A lone phenylalanine sat among the leucines and basic side chains of a mostly helical site on the target, the bacterial large ribosomal subunit protein bL17.

Target sequence: MATRRLGRQTGHRMALLRNLAANLFTHGKITTTEAKAKEVARTADKLITLAAKGDLHSRRLVLSFLPDKEVVTKLFDTLGPDYKGREAGASGGRGGRTRIVRKGPRRGDGAPMVILELV

Starting nanobody, the first lead: QVQLQESGGGLVQPGGSLRLSCAASGFTIILAIMSWVRQAPGEGREWVSSIIVPLDIKYYADSVKGRFTIARDNVKNTLYLLMDSLKSDDTAVYYCARNKFTRNDFEVDYWGQGTQVTVSS

In silico complex, binder last:
């Protein structure tokens, strides 16, 4: 069990968020706690919005968070354009690019587990 | 080269408000992750808030959530901390910081000099 302190807990949390978002884009789904899934969903939505814009400025912003070039390439060349096409006429740029599917509590601490999927 | 200069601290009564500013030079905050950290007299440093500027994603310590707002002005290259409903426990030197990711951690690579906030009745 990893124990985190104030400040360092925040750093570890942000690194984990980055890795989970990258995994979501790579595999289309991740299994994690419900709390983490909600956080990743918000982050993924922002990354997809930047990828749908598709310009160099947006790509540089995403690269400052996701340094894995293969993930960024997939995001900008495939996922972003796909989502842009689905949302023709939509405004607000709300969530709805992911869904959460409950799996029940995990062994040990009973944390509520979910699958977060790109839709 | 990289410099972070805080300002806006001062003496304020409980329940009052302050806006701290952090002027950045030597880099652009648009591509950065920035934090506020505070240190009360005789205590260690306490993380207050962070922003992933490229994504506009904001985090707050539980002790300040709902009272403090982290913000920025990309044109002025300036980070802000808007502090409302101040308490005596908020008395500290407040530091602006730039962060970087490492593989499994999240570090400060540049600190400002700090600005004093004093909340007293």
């Amino acid at each position: 069990m990893a124990t985190r302190r104030l400040g360092r807990q925040t750093g570890h949390r942000m690194a984990l968020l980055r890795n989970l978002a990258a995994n979501l884009f790579t595999h289309g789904k991740i299994t994690t706690t419900e709390a983490k899934a909600k956080e990743v969903a918000r982050t993924a939505d922002k990354l997809i919005t930047l990828a749908a814009k598709g310009d160099l400025h947006s790509r540089r912003l995403v690269l400052s968070f996701l340094p894995d070039k293969e993930v960024v390439t997939k995001l900008f060349d495939t996922l972003g354009p796909d989502y842009k096409g689905r949302e023709a006429g939509a405004s607000g740029g709300r969530g709805g690019r992911t869904r959460i599917v409950r799996k029940g509590p995990r062994r040990g601490d009973g944390a509520p587990m979910v699958i977060l999927e790109l839709v | 080269q990289v410099q972070l200069q805080e300002s806006g601290g001062g003496l304020v009564q409980p329940g009052g408000s302050l806006r701290l500013s952090c002027a950045a030079s030597g880099f652009t905050i648009i591509l950065a992750i920035m934090s506020w950290v505070r240190q009360a007299p005789g205590e260690g440093r306490e993380w207050v808030s962070s922003i992933i500027v490229p994504l506009d994603i904001k985090y707050y310590a539980d002790s300040v959530k709902g009272r403090f707002t982290i913000a920025r002005d990309n044109v002025k290259n300036t980070l802000y901390l808007l502090m409302d409903s101040l308490k005596s426990d908020d008395t500290a030197v407040y530091y602006c910081a730039r962060n970087k990711f490492t593989r499994n951690d999240f570090e400060v690579d540049y600190w400002g000099q700090g600005t004093q906030v004093t909340v007293s009745s």

All structures and binding effects here were computed, and none was tested by experiment. Residues are numbered sequentially along each chain, not by an antibody scheme, and every swap was made in the nanobody.

## Step 1: L31P and P54I

In CDR1, L31 rested against target R60 and L61, while P54 in CDR2 also met L61. The swaps were predicted to destabilize the complex. No reliable pose emerged, though proline may have distorted CDR1.

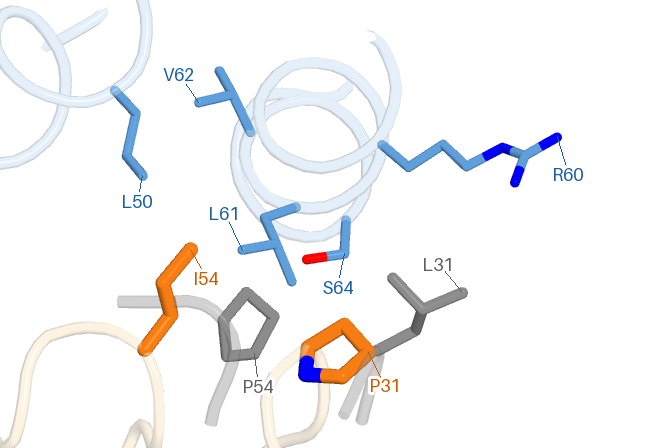
L31P and P54I near target R60 and L61, with old side chains gray, new ones orange and target residues blue. Dashes in these pictures mark polar contacts in a single prediction; the text counts only contacts that most of the models share.

## Step 2: I52L, I57Y and F106Y

I52 touched target F65, I57 met target T43 and K46, and F106 in CDR3 covered target G11 and M14. The predicted effect was much weaker binding. The variant could not be placed reliably, leaving the cause open.

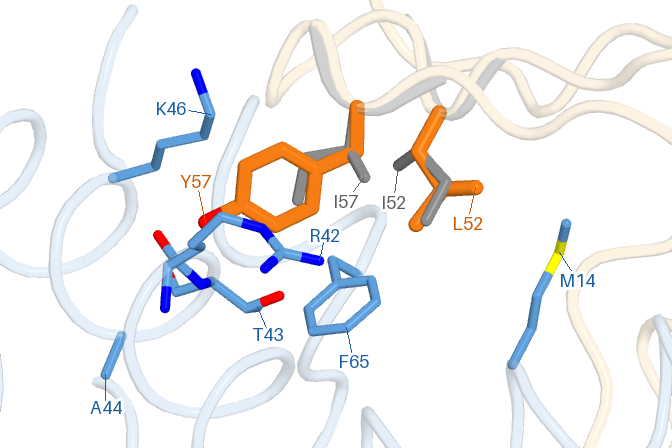
I57Y and I52L, overlaid on the earlier pose, near target T43, K46 and F65.

## Step 3: L55V and D56I

L55 lay against target L47 and F65, while D56 grazed target K46. The variant was predicted to bind more weakly than the current lead. Its contacts were uncertain, but valine may have been too short for that hydrophobic patch.

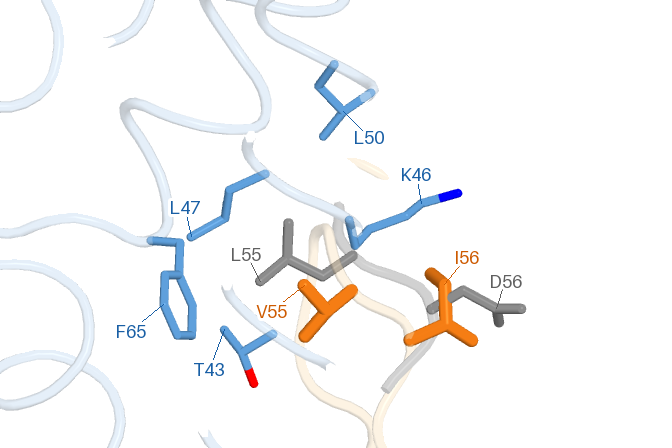
L55V and D56I beside target K46, L47 and F65.

## Step 4: I57R, Y59V and F101V

I57 met target T43 and K46, Y59 touched target R13 and M14 and hydrogen-bonded to E39, and F101 spanned target M14, A15, R18 and F65. Together the swaps greatly destabilized the modeled complex. No dependable pose resulted, though removing two aromatic rings plausibly cost substantial packing.

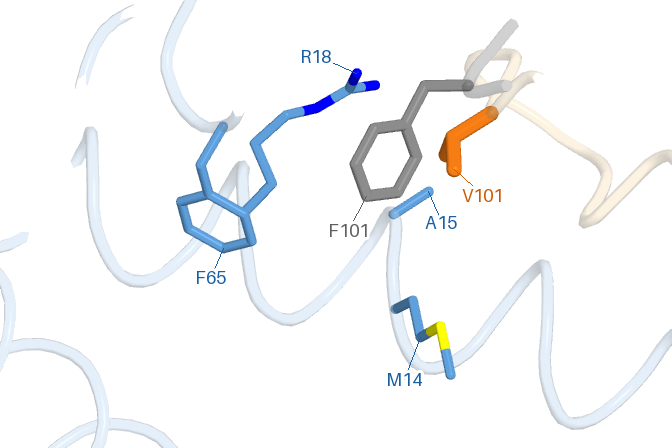
F101V, overlaid on the earlier pose, with target M14, A15, R18 and F65.

## Step 5: P54V, L55W and T102H

P54 and L55 covered target L61, L47 and F65, and T102 made a backbone hydrogen bond with target R18. Binding was expected to become much weaker. The geometry was unresolved, so crowding by tryptophan was only a possibility.

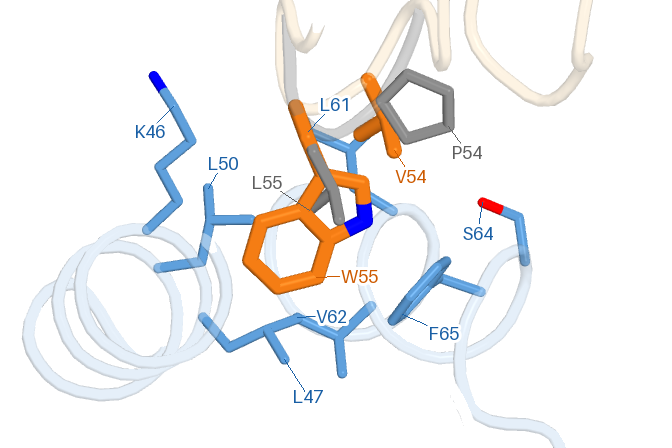
L55W and P54V, overlaid on the earlier pose, near target L47, L61 and F65.

## Step 6: P54S and L55D

P54 leaned on target L61, and L55 on target L47 and F65. Against the current lead, predicted binding was far weaker. No trustworthy pose was found, but polar side chains, especially a charged aspartate, would be costly to bury on this greasy surface.

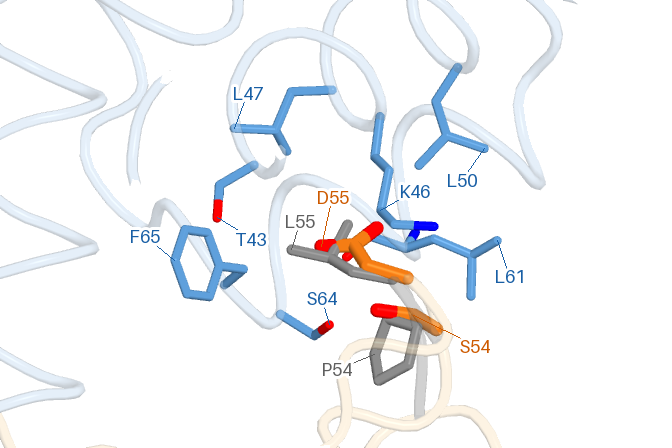
L55D and P54S, overlaid on the earlier pose, facing target L47, L61 and F65.

## Step 7: L55Y and Y59Q

L55 contacted target L47 and F65, while Y59 engaged target R13, M14 and E39. The computed outcome was a much less stable complex. Without a credible placement, neither swap could be singled out.

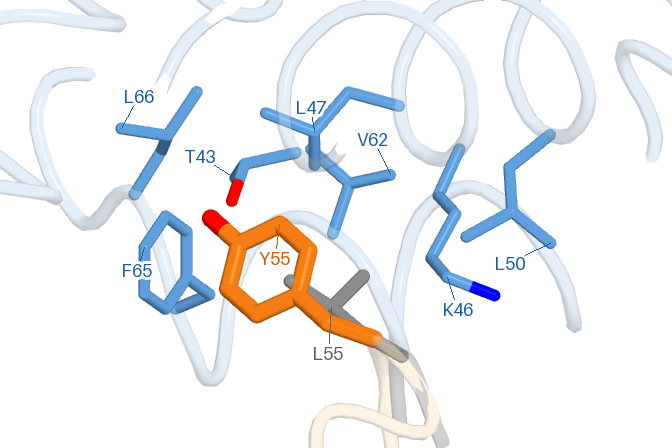
L55Y, overlaid on the earlier pose, among target K46, L47 and F65.

## Step 8: I30Y and L55W

I30 only brushed target H57 and L61, whereas L55 sat against target L47 and F65. The modeled effect was weaker binding. The new contacts were unclear, though a second loss involving tryptophan hinted at limited room around position 55.

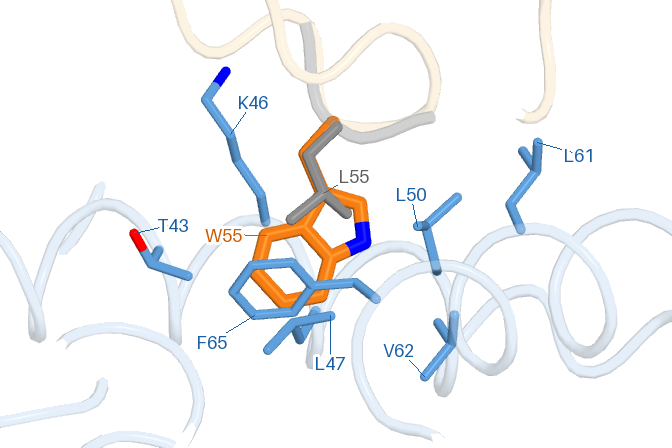
L55W, overlaid on the earlier pose, near target L47, L50 and F65.

## Step 9: A32Y and R103G

A32 had no lasting target contact, and R103 formed a backbone hydrogen bond with target R18. The variant was predicted to bind far tighter and became the current lead.

Y32 made no steady contact either, G103 only skimmed target R18, and T102 lost its bond to that arginine. Elsewhere, I30 settled onto target L61, and I33 and I52 onto target M14. Glycine may have relaxed CDR3 and relieved repulsion from a basic surface, or tyrosine may have reshaped CDR1.

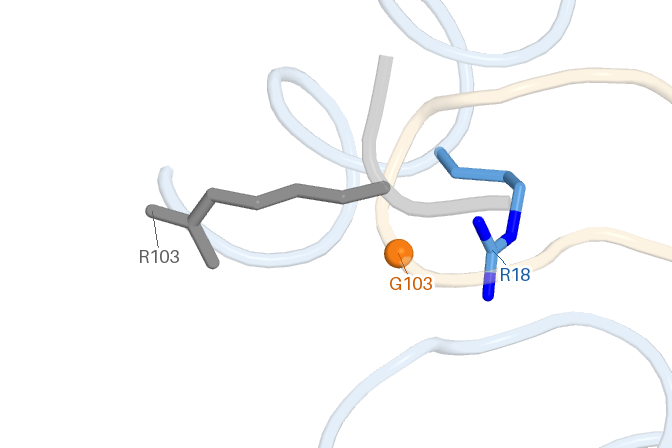
R103G beside target R18.

## Step 10: I30E, Y32A and P54F

I30 and P54 both touched target L61, while Y32 had no steady partner. The swaps stabilized the modeled complex and were carried forward with G103.

E30 kept the contact with target L61 and hydrogen-bonded to H57. F54 reached target L47, L50, L61 and F65, suggesting that its ring filled the hydrophobic patch better than proline. Meanwhile, L55 left target L47, and I57 left target T43 and K46. The return to alanine suggested that Y32 was dispensable.

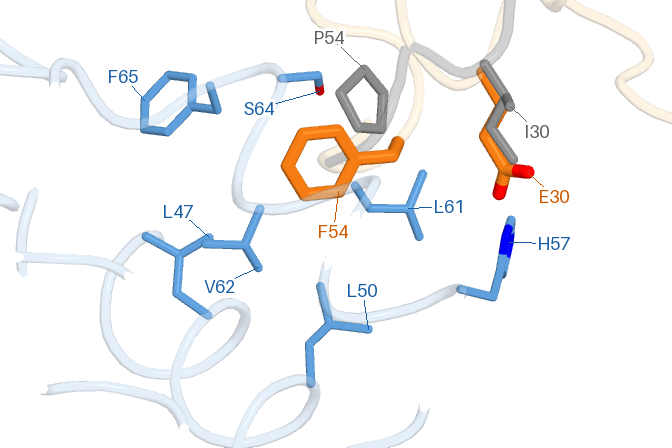
P54F and I30E with target L47, L50, H57, L61 and F65.

## Step 11: L31V and Y59F

L31 now touched target R60, L61 and S64. Y59 lay along target T10, R13 and M14 and hydrogen-bonded to E39. The expected effect was much weaker binding.

V31 retained only target L61, and neighboring E30 lost its contacts. F59 kept target R13 and M14 but lacked the hydroxyl for bonding to E39. Either trimmed side chain could have explained the loss.

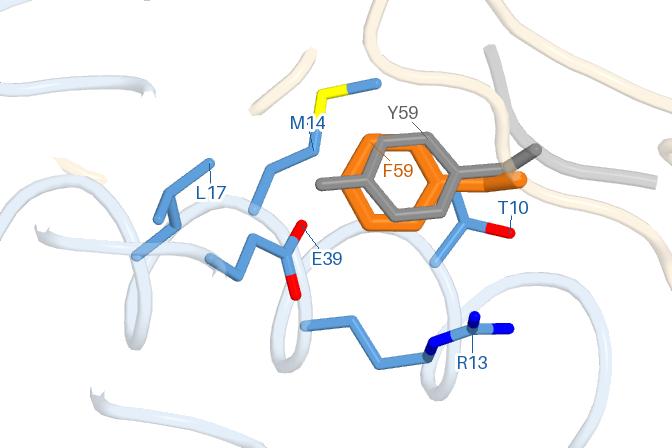
Y59F near target T10, R13, M14 and E39.

## Step 12: I52L and L55F

I52 bridged target M14 and F65, while L55 touched target K46 and F65, with a backbone hydrogen bond to K46. The variant was computed to bind far more weakly than the current lead.

F55 touched target T43, K46, L47 and F65 but lost the hydrogen bond, and L52 kept only target M14. E30 disengaged and L31 left target R60, suggesting that a reshaped CDR2 had pushed CDR1 away.

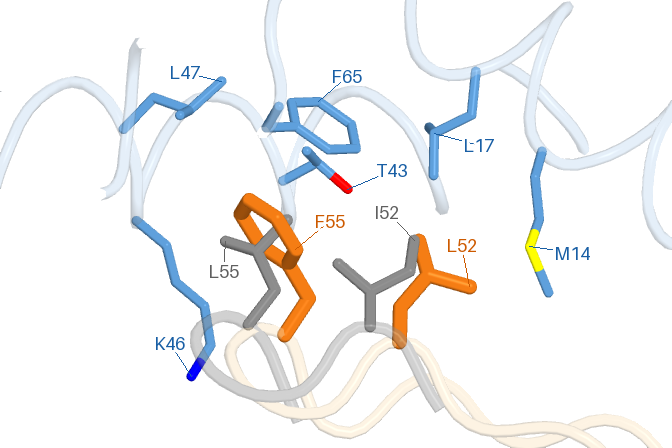
L55F and I52L among target M14, T43, K46, L47 and F65.

## Step 13: L31P and L55N

L31 lay across target R60, L61 and S64, and L55 across target K46 and F65. The pair strongly destabilized the predicted complex.

P31 gained a backbone hydrogen bond with target S64 but left R60, and N55 bonded to target T43 but left F65. F54 also lost target L61. The new polar contacts apparently did not repay the lost packing.

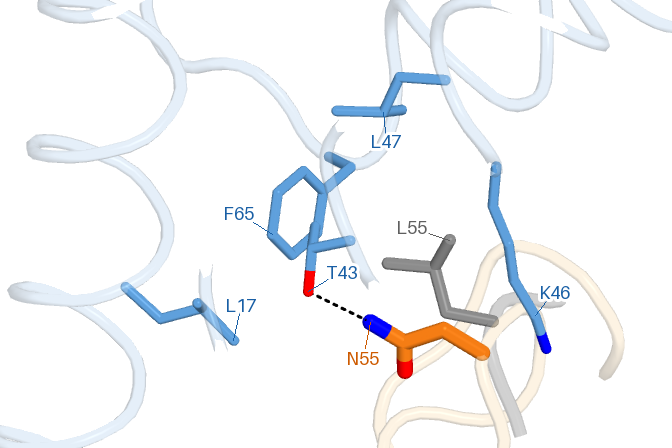
L55N beside target T43, K46 and F65.

## Step 14: T102V and F106V

T102 no longer had a steady partner, and F106 covered target G11 and M14. The predicted effect was stronger binding, so this variant became the current lead.

V102 made no lasting contact, and V106 kept both of the ring's partners. F101 gained packing against target F65, G103 a backbone hydrogen bond with target R18, and D105 contact with target H12, although N104 left target A15. The benefit seemed to come from CDR3 settling differently.

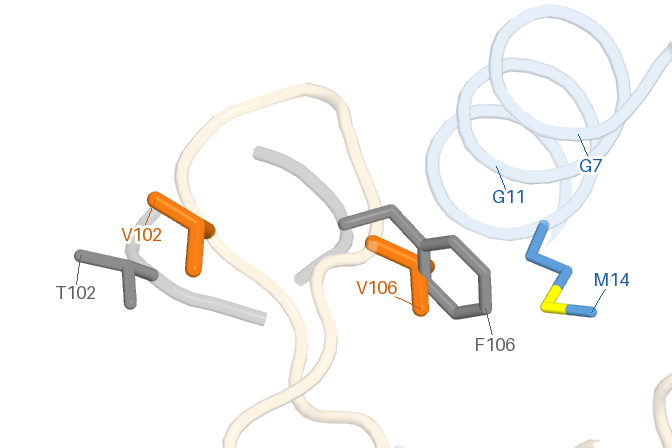
F106V and T102V with target G7, G11 and M14.

## Step 15: L31R and F54I

L31 met target R60, L61 and S64, and F54 nestled among target L47, L50, L61 and F65. Predicted binding was weaker than for the current lead.

R31 placed its positive charge near target R60 and left L61. I54 picked up target V62 but lost L47 and F65. Both repulsion and poorer filling may have contributed.

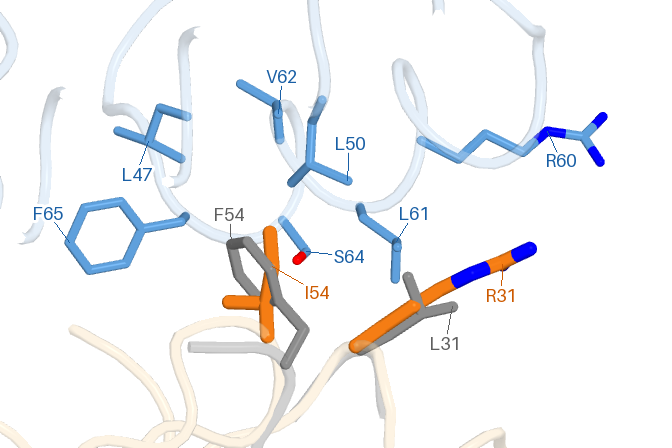
F54I and L31R near target L47, R60, L61, V62 and F65.

## Step 16: I52T and N104L

I52 touched target M14 and F65, while N104 hydrogen-bonded to target N19 and made a backbone bond with H12. The modeled complex became far less stable.

T52 lost target M14, L104 kept only the backbone bond, and D105 left target H12. A more polar residue at a hydrophobic contact and a nonpolar one at a hydrogen bond were both plausible causes.

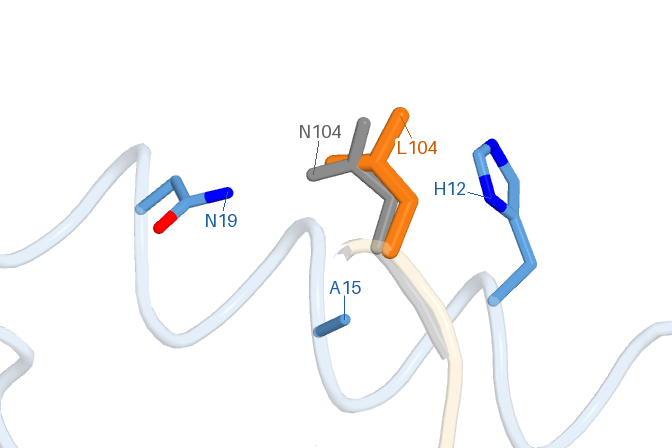
N104L beside target H12, A15 and N19.

## What the predictions favored

The best design came from step 14. It carried I30E, P54F, T102V, R103G and F106V, and was predicted to bind far better than the start.

Final sequence: QVQLQESGGGLVQPGGSLRLSCAASGFTIELAIMSWVRQAPGEGREWVSSIIVFLDIKYYADSVKGRFTIARDNVKNTLYLLMDSLKSDDTAVYYCARNKFVGNDVEVDYWGQGTQVTVSS

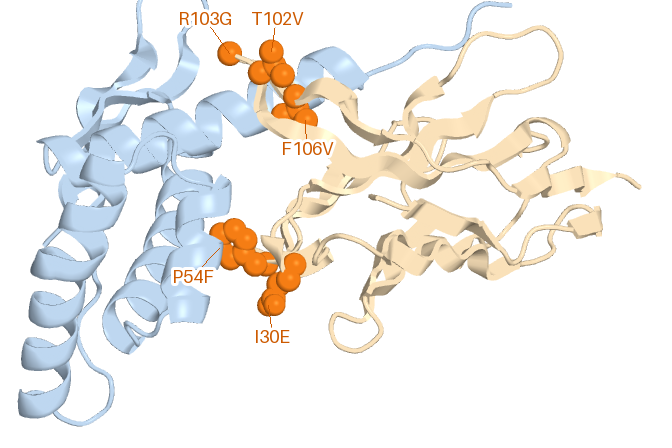
The final complex, with the target pale blue, the nanobody pale orange and side chains that differ from the start as orange spheres.

Because swaps always came in groups, preferences at single positions remained inferences. The predictions favored hydrophobic coverage of two neighboring patches. An aromatic F54 and leucines at 31 and 55 covered the region around target L61 and F65, while I33, Y59 and V106 surrounded target M14. I52 and F101 bridged the two. At the edges, the favored design offered hydrogen-bonding side chains, E30 for target H57 and N104 for target N19, with a small, uncharged G103 beside target R18.

The changes to avoid were those found in variants with weaker predicted binding: polar residues at nanobody positions 52, 54 or 55, a positive charge facing target R60, and the loss of Y59, F101 or N104. Even conservative replacements of L31, I52 or L55 appeared only in losing variants, suggesting that this target favored a particular shape there as well as hydrophobicity.